Student: Which surface of the target, a type II toxin-antitoxin RelE/ParE family toxin from Bacteroidota, does this 85-residue minibinder cover?

Target: MALTVEWSEDANESFERILDYLQSQWGLKVVRAFVRKTYEFLDLLVAFPEIGSVENSERQIRGFVLVKQITVFYIRKNDSIVLLNFYDNRQKPTSKRR

Starting binder: NEEEEEEEEKESIKLKISILATAIRSWYRGPYEVALKSMKRILEKFEKLVAELDRKHGMSEKERKKYESQFKKLKKIIKREEEEQ

Co-folded model of the target and the binder:
Amino acid sequence: MALTVEWSEDANESFERILDYLQSQWGLKVVRAFVRKTYEFLDLLVAFPEIGSVENSERQIRGFVLVKQITVFYIRKNDSIVLLNFYDNRQKPTSKRR
Amino acid sequence: NEEEEEEEEKESIKLKISILATAIRSWYRGPYEVALKSMKRILEKFEKLVAELDRKHGMSEKERKKYESQFKKLKKIIKREEEEQ
């Protein structure tokens, strides 16, 4: 395989949090569907690294909307693709400015 | 078993087709350096996956017309972008 997919610590942690949230809200069937769609996307990502939209042109960060509320962000390195995080706008940050 | 494996493969191909269509529909709206070439490759993969789905698992006439219509719409998107370059 010419390109490999690397999962950053943030990507692993955010993915796990999203799976926990989906399971608690919708059950295991939804979790399985989301995981499956994610890995089907990753298969296409290695073939088409530019499949996602540019979200930060300075850093060349790309995003792809996996489901309505969840976007995966990534960058292309020389021979790998690094997943940066999975963003779910329905999970609010625990800390905020007061 | 074999029935579960065939259904898994069928679903995998259908998901990839859906992902490729989504990519093309949202692709041309961003600042892409070589987006047109990538869109053409993505559409070509879309077509190959639809053919594979039909060859390996069969396809109803309704499904065939759906994918043909989708292909034509995606092709128009790419052709319009090509003419604007």
């Amino acid at each position: 395989m010419a390109l490999t997919v690397e999962w950053s610590e943030d990507a692993n942690e955010s993915f796990e949090r999203i799976l926990d949230y989906l399971q608690s809200q919708w059950g295991l069937k939804v979790v399985r569907a989301f995981v499956r769609k994610t890995y089907e996307f990753l298969d296409l990502l290695v073939a088409f690294p530019e499949i996602g939209s540019v979200e930060n042109s300075e850093r060349q960060i790309r995003g792809f909307v996996l489901v309505k509320q969840i976007t995966v962000f990534y960058i292309r390195k020389n021979d790998s693709i690094v997943l940066l995080n999975f963003y779910d706008n329905r999970q609010k940050p625990t800390s905020k400015r007061r | 078993n074999e029935e579960e494996e065939e259904e898994e493969e069928k679903e995998s191909i259908k998901l990839k087709i859906s992902i490729l269509a989504t990519a093309i529909r949202s692709w041309y709206r961003g600042p892409y350096e070589v987006a047109l070439k990538s869109m053409k490759r993505i559409l070509e993969k879309f077509e190959k996956l639809v053919a594979e789905l039909d060859r390996k698992h069969g396809m109803s006439e309704k499904e065939r017309k759906k994918y043909e219509s989708q292909f034509k719409k995606l092709k128009k998107i790419i052709k319009r972008e090509e003419e604007e370059q």

Tutor: It covers one face of a target helix, from R36 to A47, a loop bearing F48, E50 and I51, and neighbouring strands that include F64. The binder's first helix lies along the target helix, and its second meets the loop. All the structures and outcomes here are model-based predictions, untested by experiment.

Student: Would one anticipate the binder mutation K16R lowering the predicted affinity?

Tutor: Yes, weaker binding is predicted. K16, in the first helix, forms salt bridges with target E40 and D43 and packs against both and L44. Arginine keeps the bridges and the L44 contact but loses the other packing, while binder S38 and R41 loosen their hold on target E50. Its broader tip may fit less well.

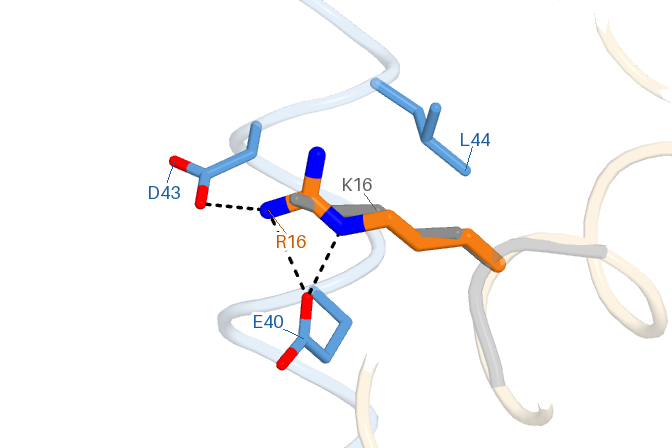
K16R beside target E40, D43 and L44, with the old side chain gray, the new one orange and target residues blue. Throughout, dashed lines are the polar contacts of just the one model drawn; some don't hold up in repeat predictions, and the text doesn't count them.

Student: How would you categorise the predicted effect of K45R: affinity-enhancing, reducing or neutral?

Tutor: Neutral, by prediction. In the second helix, either side chain rests against target F48, probably because both offer the ring a long hydrocarbon stem. K45 stays.

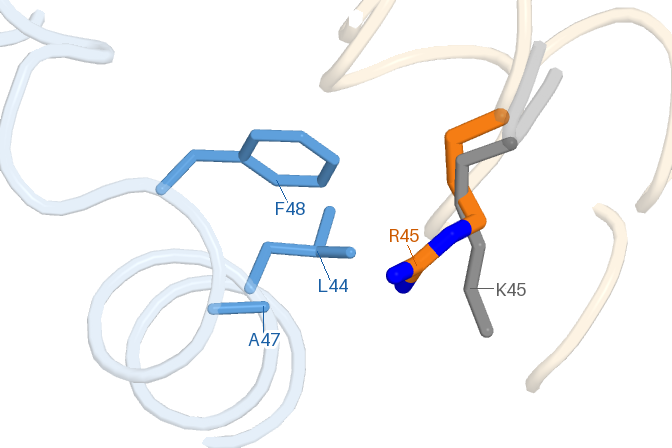
K45R near target L44, A47 and F48.

Student: Should P31R be avoided?

Tutor: Yes, predicted binding drops sharply. P31, in the binder's loop, only grazes target V54, and the mutant has no reliable docking position. So slight a contact explains little; proline's rigidity may help shape the loop.

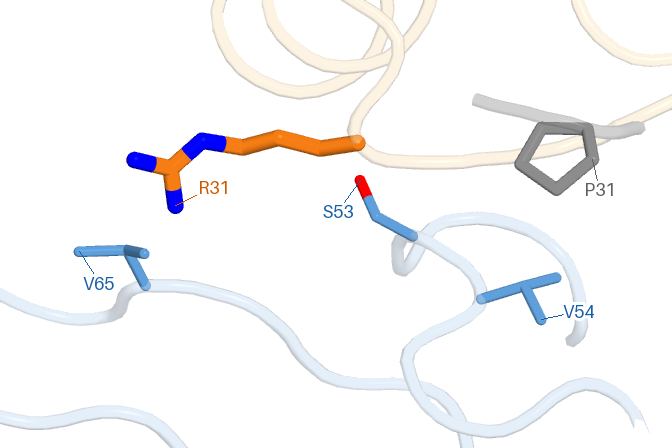
P31R laid onto the earlier design's pose, near target S53, V54 and V65.

Student: Is K16A expected to bind the target worse?

Tutor: Yes, far worse in the model, with no dependable pose. Alanine cannot make lysine's salt bridges to target E40 and D43 and offers L44 much less surface. Together with K16R, this suggests that both charge and shape matter here.

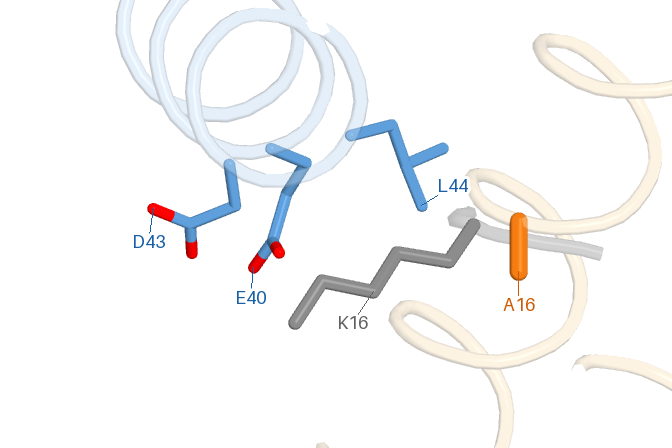
K16A laid onto the earlier design's pose, by target E40, D43 and L44.

Student: Would one expect E8Q+L20M to bind less well than the best design so far?

Tutor: Yes, much weaker binding is expected, and the placement is uncertain. In the first helix, E8 makes a salt bridge and a backbone hydrogen bond with target R36, while L20 lies against target L44. Glutamine removes the charge and methionine reshapes the hydrophobic contact; either could be responsible.

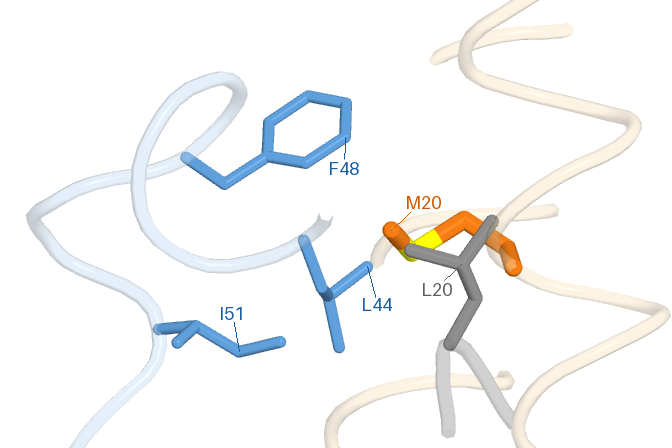
L20M near target L44, F48 and I51.

Student: Which category does E33D fall into?

Tutor: Affinity-enhancing, as computed. Neither residue at this binder loop position touches the target consistently, so the contacts don't explain the gain. The shorter aspartate might suit the loop's shape. This mutant becomes the best design so far, and D33 is carried forward.

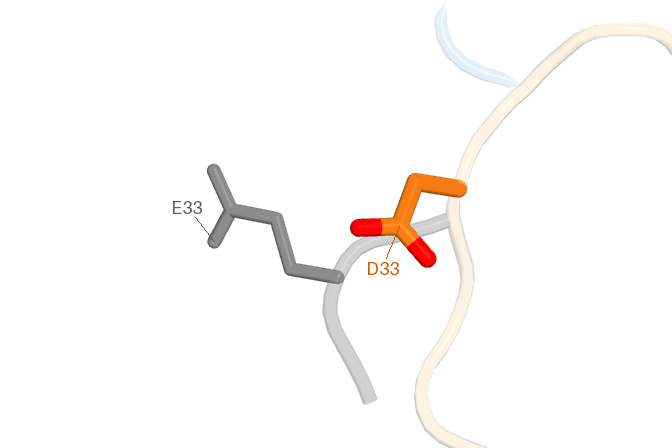
E33D, with the old binder laid onto the new pose and no target residue close enough to draw.

Student: Is W27S a mutation to avoid?

Tutor: Yes, modelled binding drops. W27, in the first helix, touches target E50 and I51 in the starting design, but has no persistent contact in the best design so far, and serine has none either. The cause is unclear, though the large ring could support the binder's own fold.

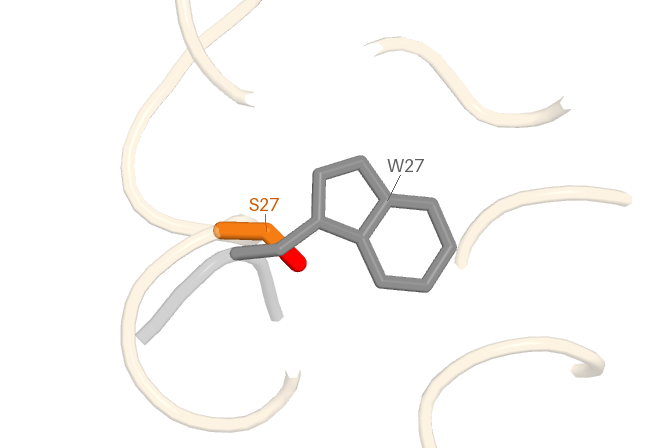
W27S, with no target residue close enough to draw.

Student: Is L20M+Y32R expected to bind worse?

Tutor: Yes, it is predicted to be much worse. Methionine keeps leucine's contact with target L44 and also reaches F48. In the binder's loop, Y32 packs against target S53 and hydrogen-bonds to the backbone of V54, and arginine keeps neither contact. That loss is a plausible cause, but L20M cannot be cleared.

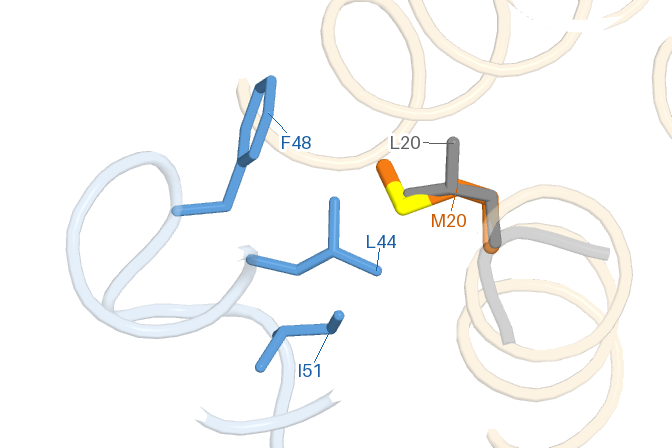
L20M, from the mutant also carrying Y32R, beside target L44, F48 and I51.

Student: Would one anticipate a fall in predicted affinity with A23L?

Tutor: Yes, far weaker binding is predicted, and no convincing pose emerges. A23, in the first helix, sits against target I51. Leucine is also hydrophobic, so the likely trouble is size: there may be room for little more than a methyl group.

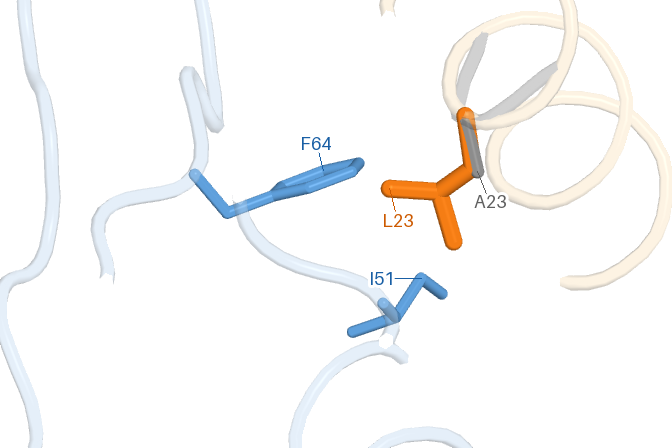
A23L laid onto the earlier design's pose, near target I51 and F64.

Student: How would you classify L20I+A23E?

Tutor: Strongly affinity-reducing by prediction, with the docking left uncertain. Isoleucine branches closer to the backbone than the leucine that meets target L44, and glutamate brings bulk and charge to where alanine meets target I51. Crowding at binder position 23 would fit A23L too, but the two mutations aren't separated here.

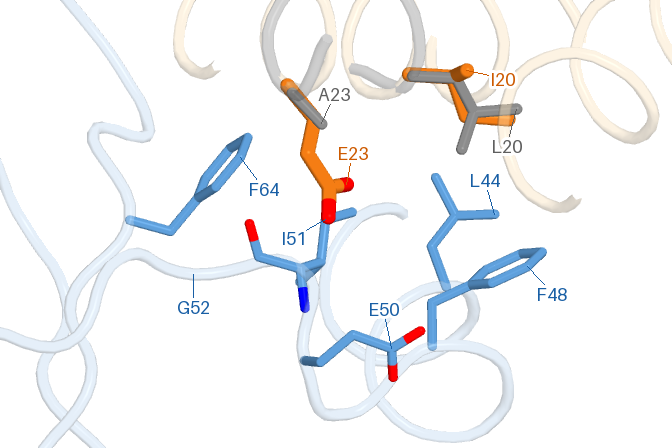
L20I+A23E laid onto the earlier design's pose, near target L44, F48, E50, I51 and F64.

Student: Should one steer clear of I42Y?

Tutor: Yes, computed binding falls steeply. I42, in the second helix, packs against target F48. Tyrosine keeps that contact, adds I51, and hydrogen-bonds to target E50 and the I51 backbone. These additions don't account for the decline; perhaps accommodating the ring costs more than they repay.

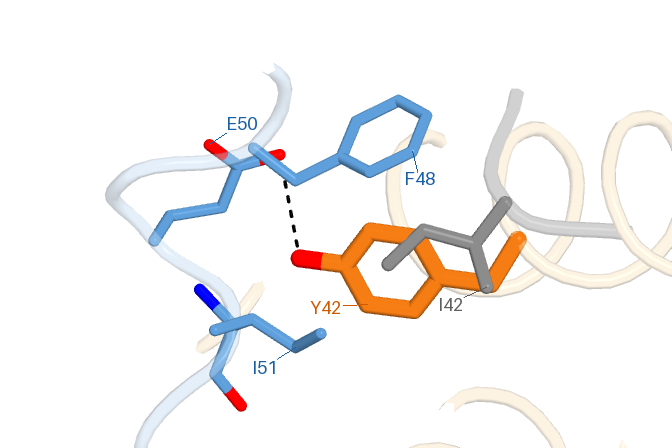
I42Y beside target F48, E50 and I51.

Student: Is S12Y predicted to bind the target worse?

Tutor: Yes, far worse according to the model. S12, in the first helix, hydrogen-bonds to target E40. The mutant docks differently, its tyrosine lying against target L19, D20, Q23, L28 and V31 and hydrogen-bonding to D20 and the nearby backbone. The ring presumably cannot fit where serine does.

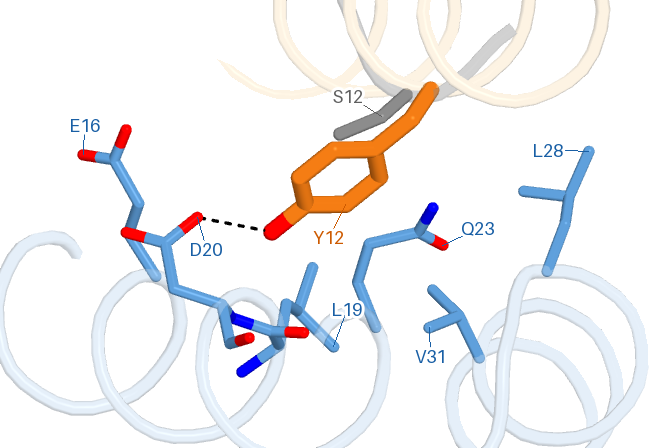
S12Y, with the old binder laid onto the new pose, near target L19, D20, Q23, L28 and V31.

Student: Would one expect E9R to weaken binding?

Tutor: Yes, a large loss is expected, and the mutant cannot be placed with confidence. E9, in the first helix, just brushes target R36. Reversing its charge may turn a loose attraction into repulsion.

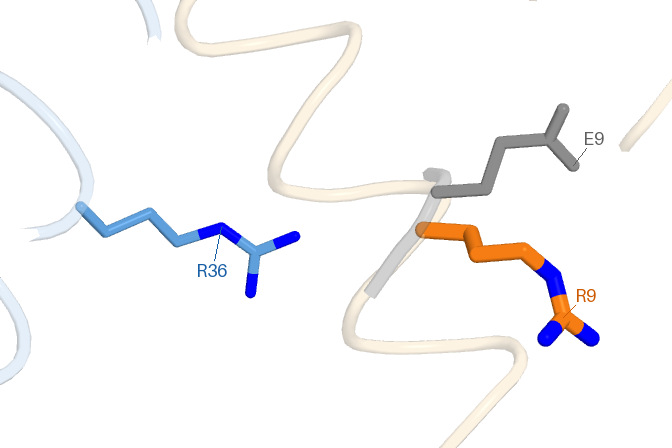
E9R laid onto the earlier design's pose, near target R36.

Student: And how would you categorise E9M?

Tutor: Strongly affinity-reducing in the prediction. Methionine makes no lasting target contact, and the binder shifts: its E8 loses the backbone hydrogen bond to target R36, L15 leaves target K37, and K16 stops packing on target E40. Since methionine is neutral, repulsion cannot be the whole story at position 9; the negative charge itself seems useful.

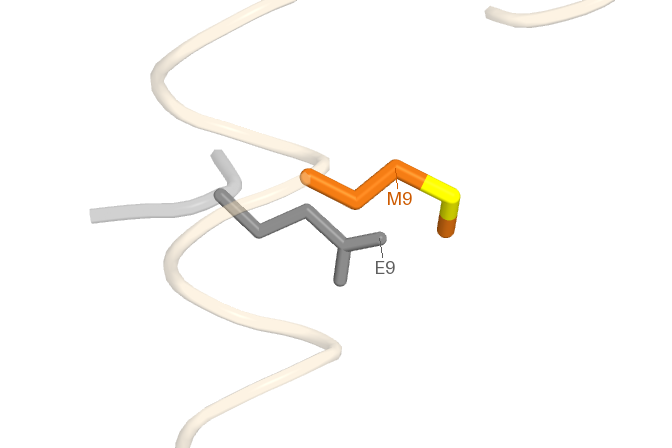
E9M, with no target residue close enough to draw.

Student: Should E11D+T22L be avoided?

Tutor: Yes, predicted binding drops a long way. In the first helix, E11 lies along target R36, which the shorter aspartate hardly reaches. Binder position 22 meets target F64 as either threonine or leucine. Lost packing or added bulk could be the cause, or both.

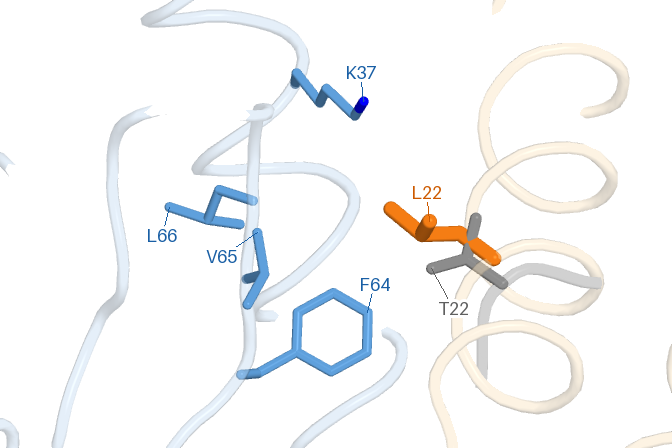
T22L near target K37, F64, V65 and L66.

Student: Is E11L+V34T expected to bind worse?

Tutor: No, it is modelled to bind better. Leucine keeps glutamate's packing on target R36, and may suit the arginine's hydrocarbon stem. In the binder's loop, V34 rests on target E50, whereas the more polar threonine only skims it. Neither mutation can take the credit alone. Both join D33 in the best design so far.

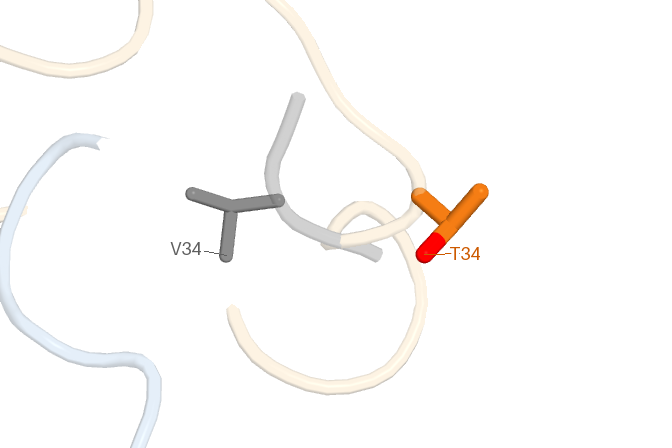
V34T, with the old binder laid onto the new pose and no target residue close enough to draw.

Student: Would one expect L11Q+L20A to bind less well than that design?

Tutor: Yes, much poorer binding is predicted, without a trustworthy pose. Glutamine replaces the leucine against target R36 with a polar side chain, and alanine shortens the one against target L44. Both plausibly weaken hydrophobic packing, though their shares are unknown.

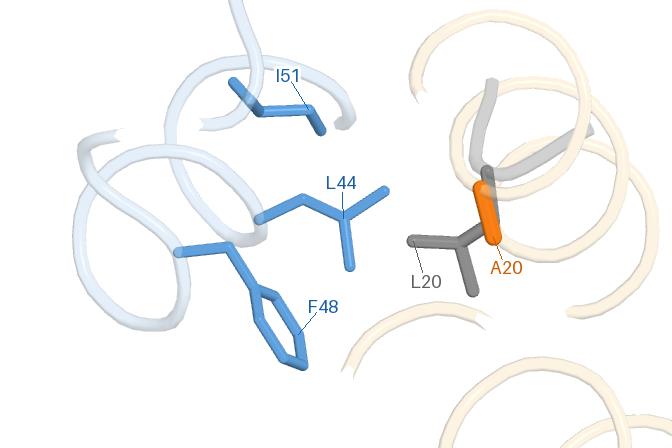
L20A laid onto the earlier design's pose, near target L44, F48 and I51.

Student: Where does L11Y belong: enhancing, reducing or neutral?

Tutor: It is predicted to reduce affinity. Tyrosine packs against target R36 just as leucine does, so the contacts offer no clear reason. A rigid ring may simply fit less comfortably.

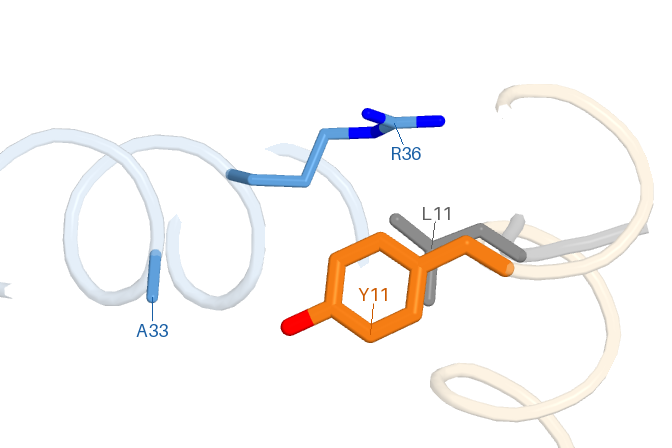
L11Y beside target A33 and R36.

Student: Which design comes out best overall?

Tutor: The one carrying E11L+E33D+V34T, predicted to bind far better than the start. Its modelled interface is confident, and in it binder D33 forms a salt bridge with target R62, a contact not seen consistently when that mutation first appears.

Final binder: NEEEEEEEEKLSIKLKISILATAIRSWYRGPYDTALKSMKRILEKFEKLVAELDRKHGMSEKERKKYESQFKKLKKIIKREEEEQ

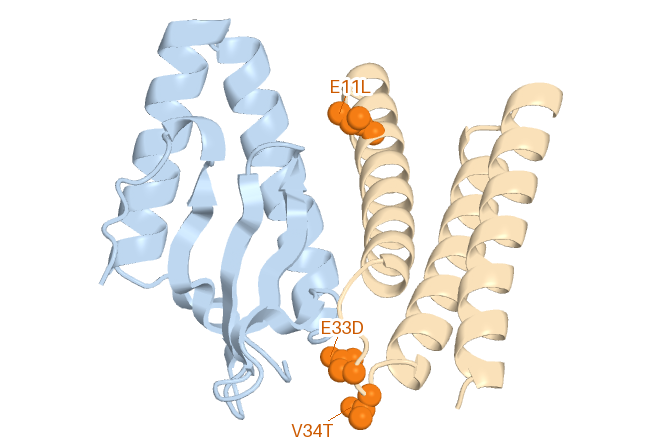
The final complex, with the target pale blue, the binder pale orange and side chains that differ from the start as orange spheres.

Student: So what does this target want from a binder?

Tutor: The predictions favor matched charges around a closely fitted hydrophobic centre. That means acidic E8 and E9 near target R36, with L11 against it, a small hydrogen-bonding S12 at target E40, and lysine at 16 for target E40 and D43.

In the centre, binder L15 and I19 lie along the target helix, with I19 also reaching target F64. Binder L20 meets target L44, T22 meets F64, and a small A23 meets I51. Positions 15 and 19 are never varied, and 8, 20 and 22 change only alongside others, so their preferences are less certain. On the second helix, S38 hydrogen-bonds to target E50, while R41, I42 and either lysine or arginine at 45 cover target F48.

Around the binder's loop, the predictions favor keeping W27, P31 and probably Y32, with aspartate at 33 and T34 accompanying L11. They disfavor bulk at 12, 23 and 42, tyrosine at 11, replacing K16 and removing the acid at 9, and they warn against assuming that more contacts mean a better design.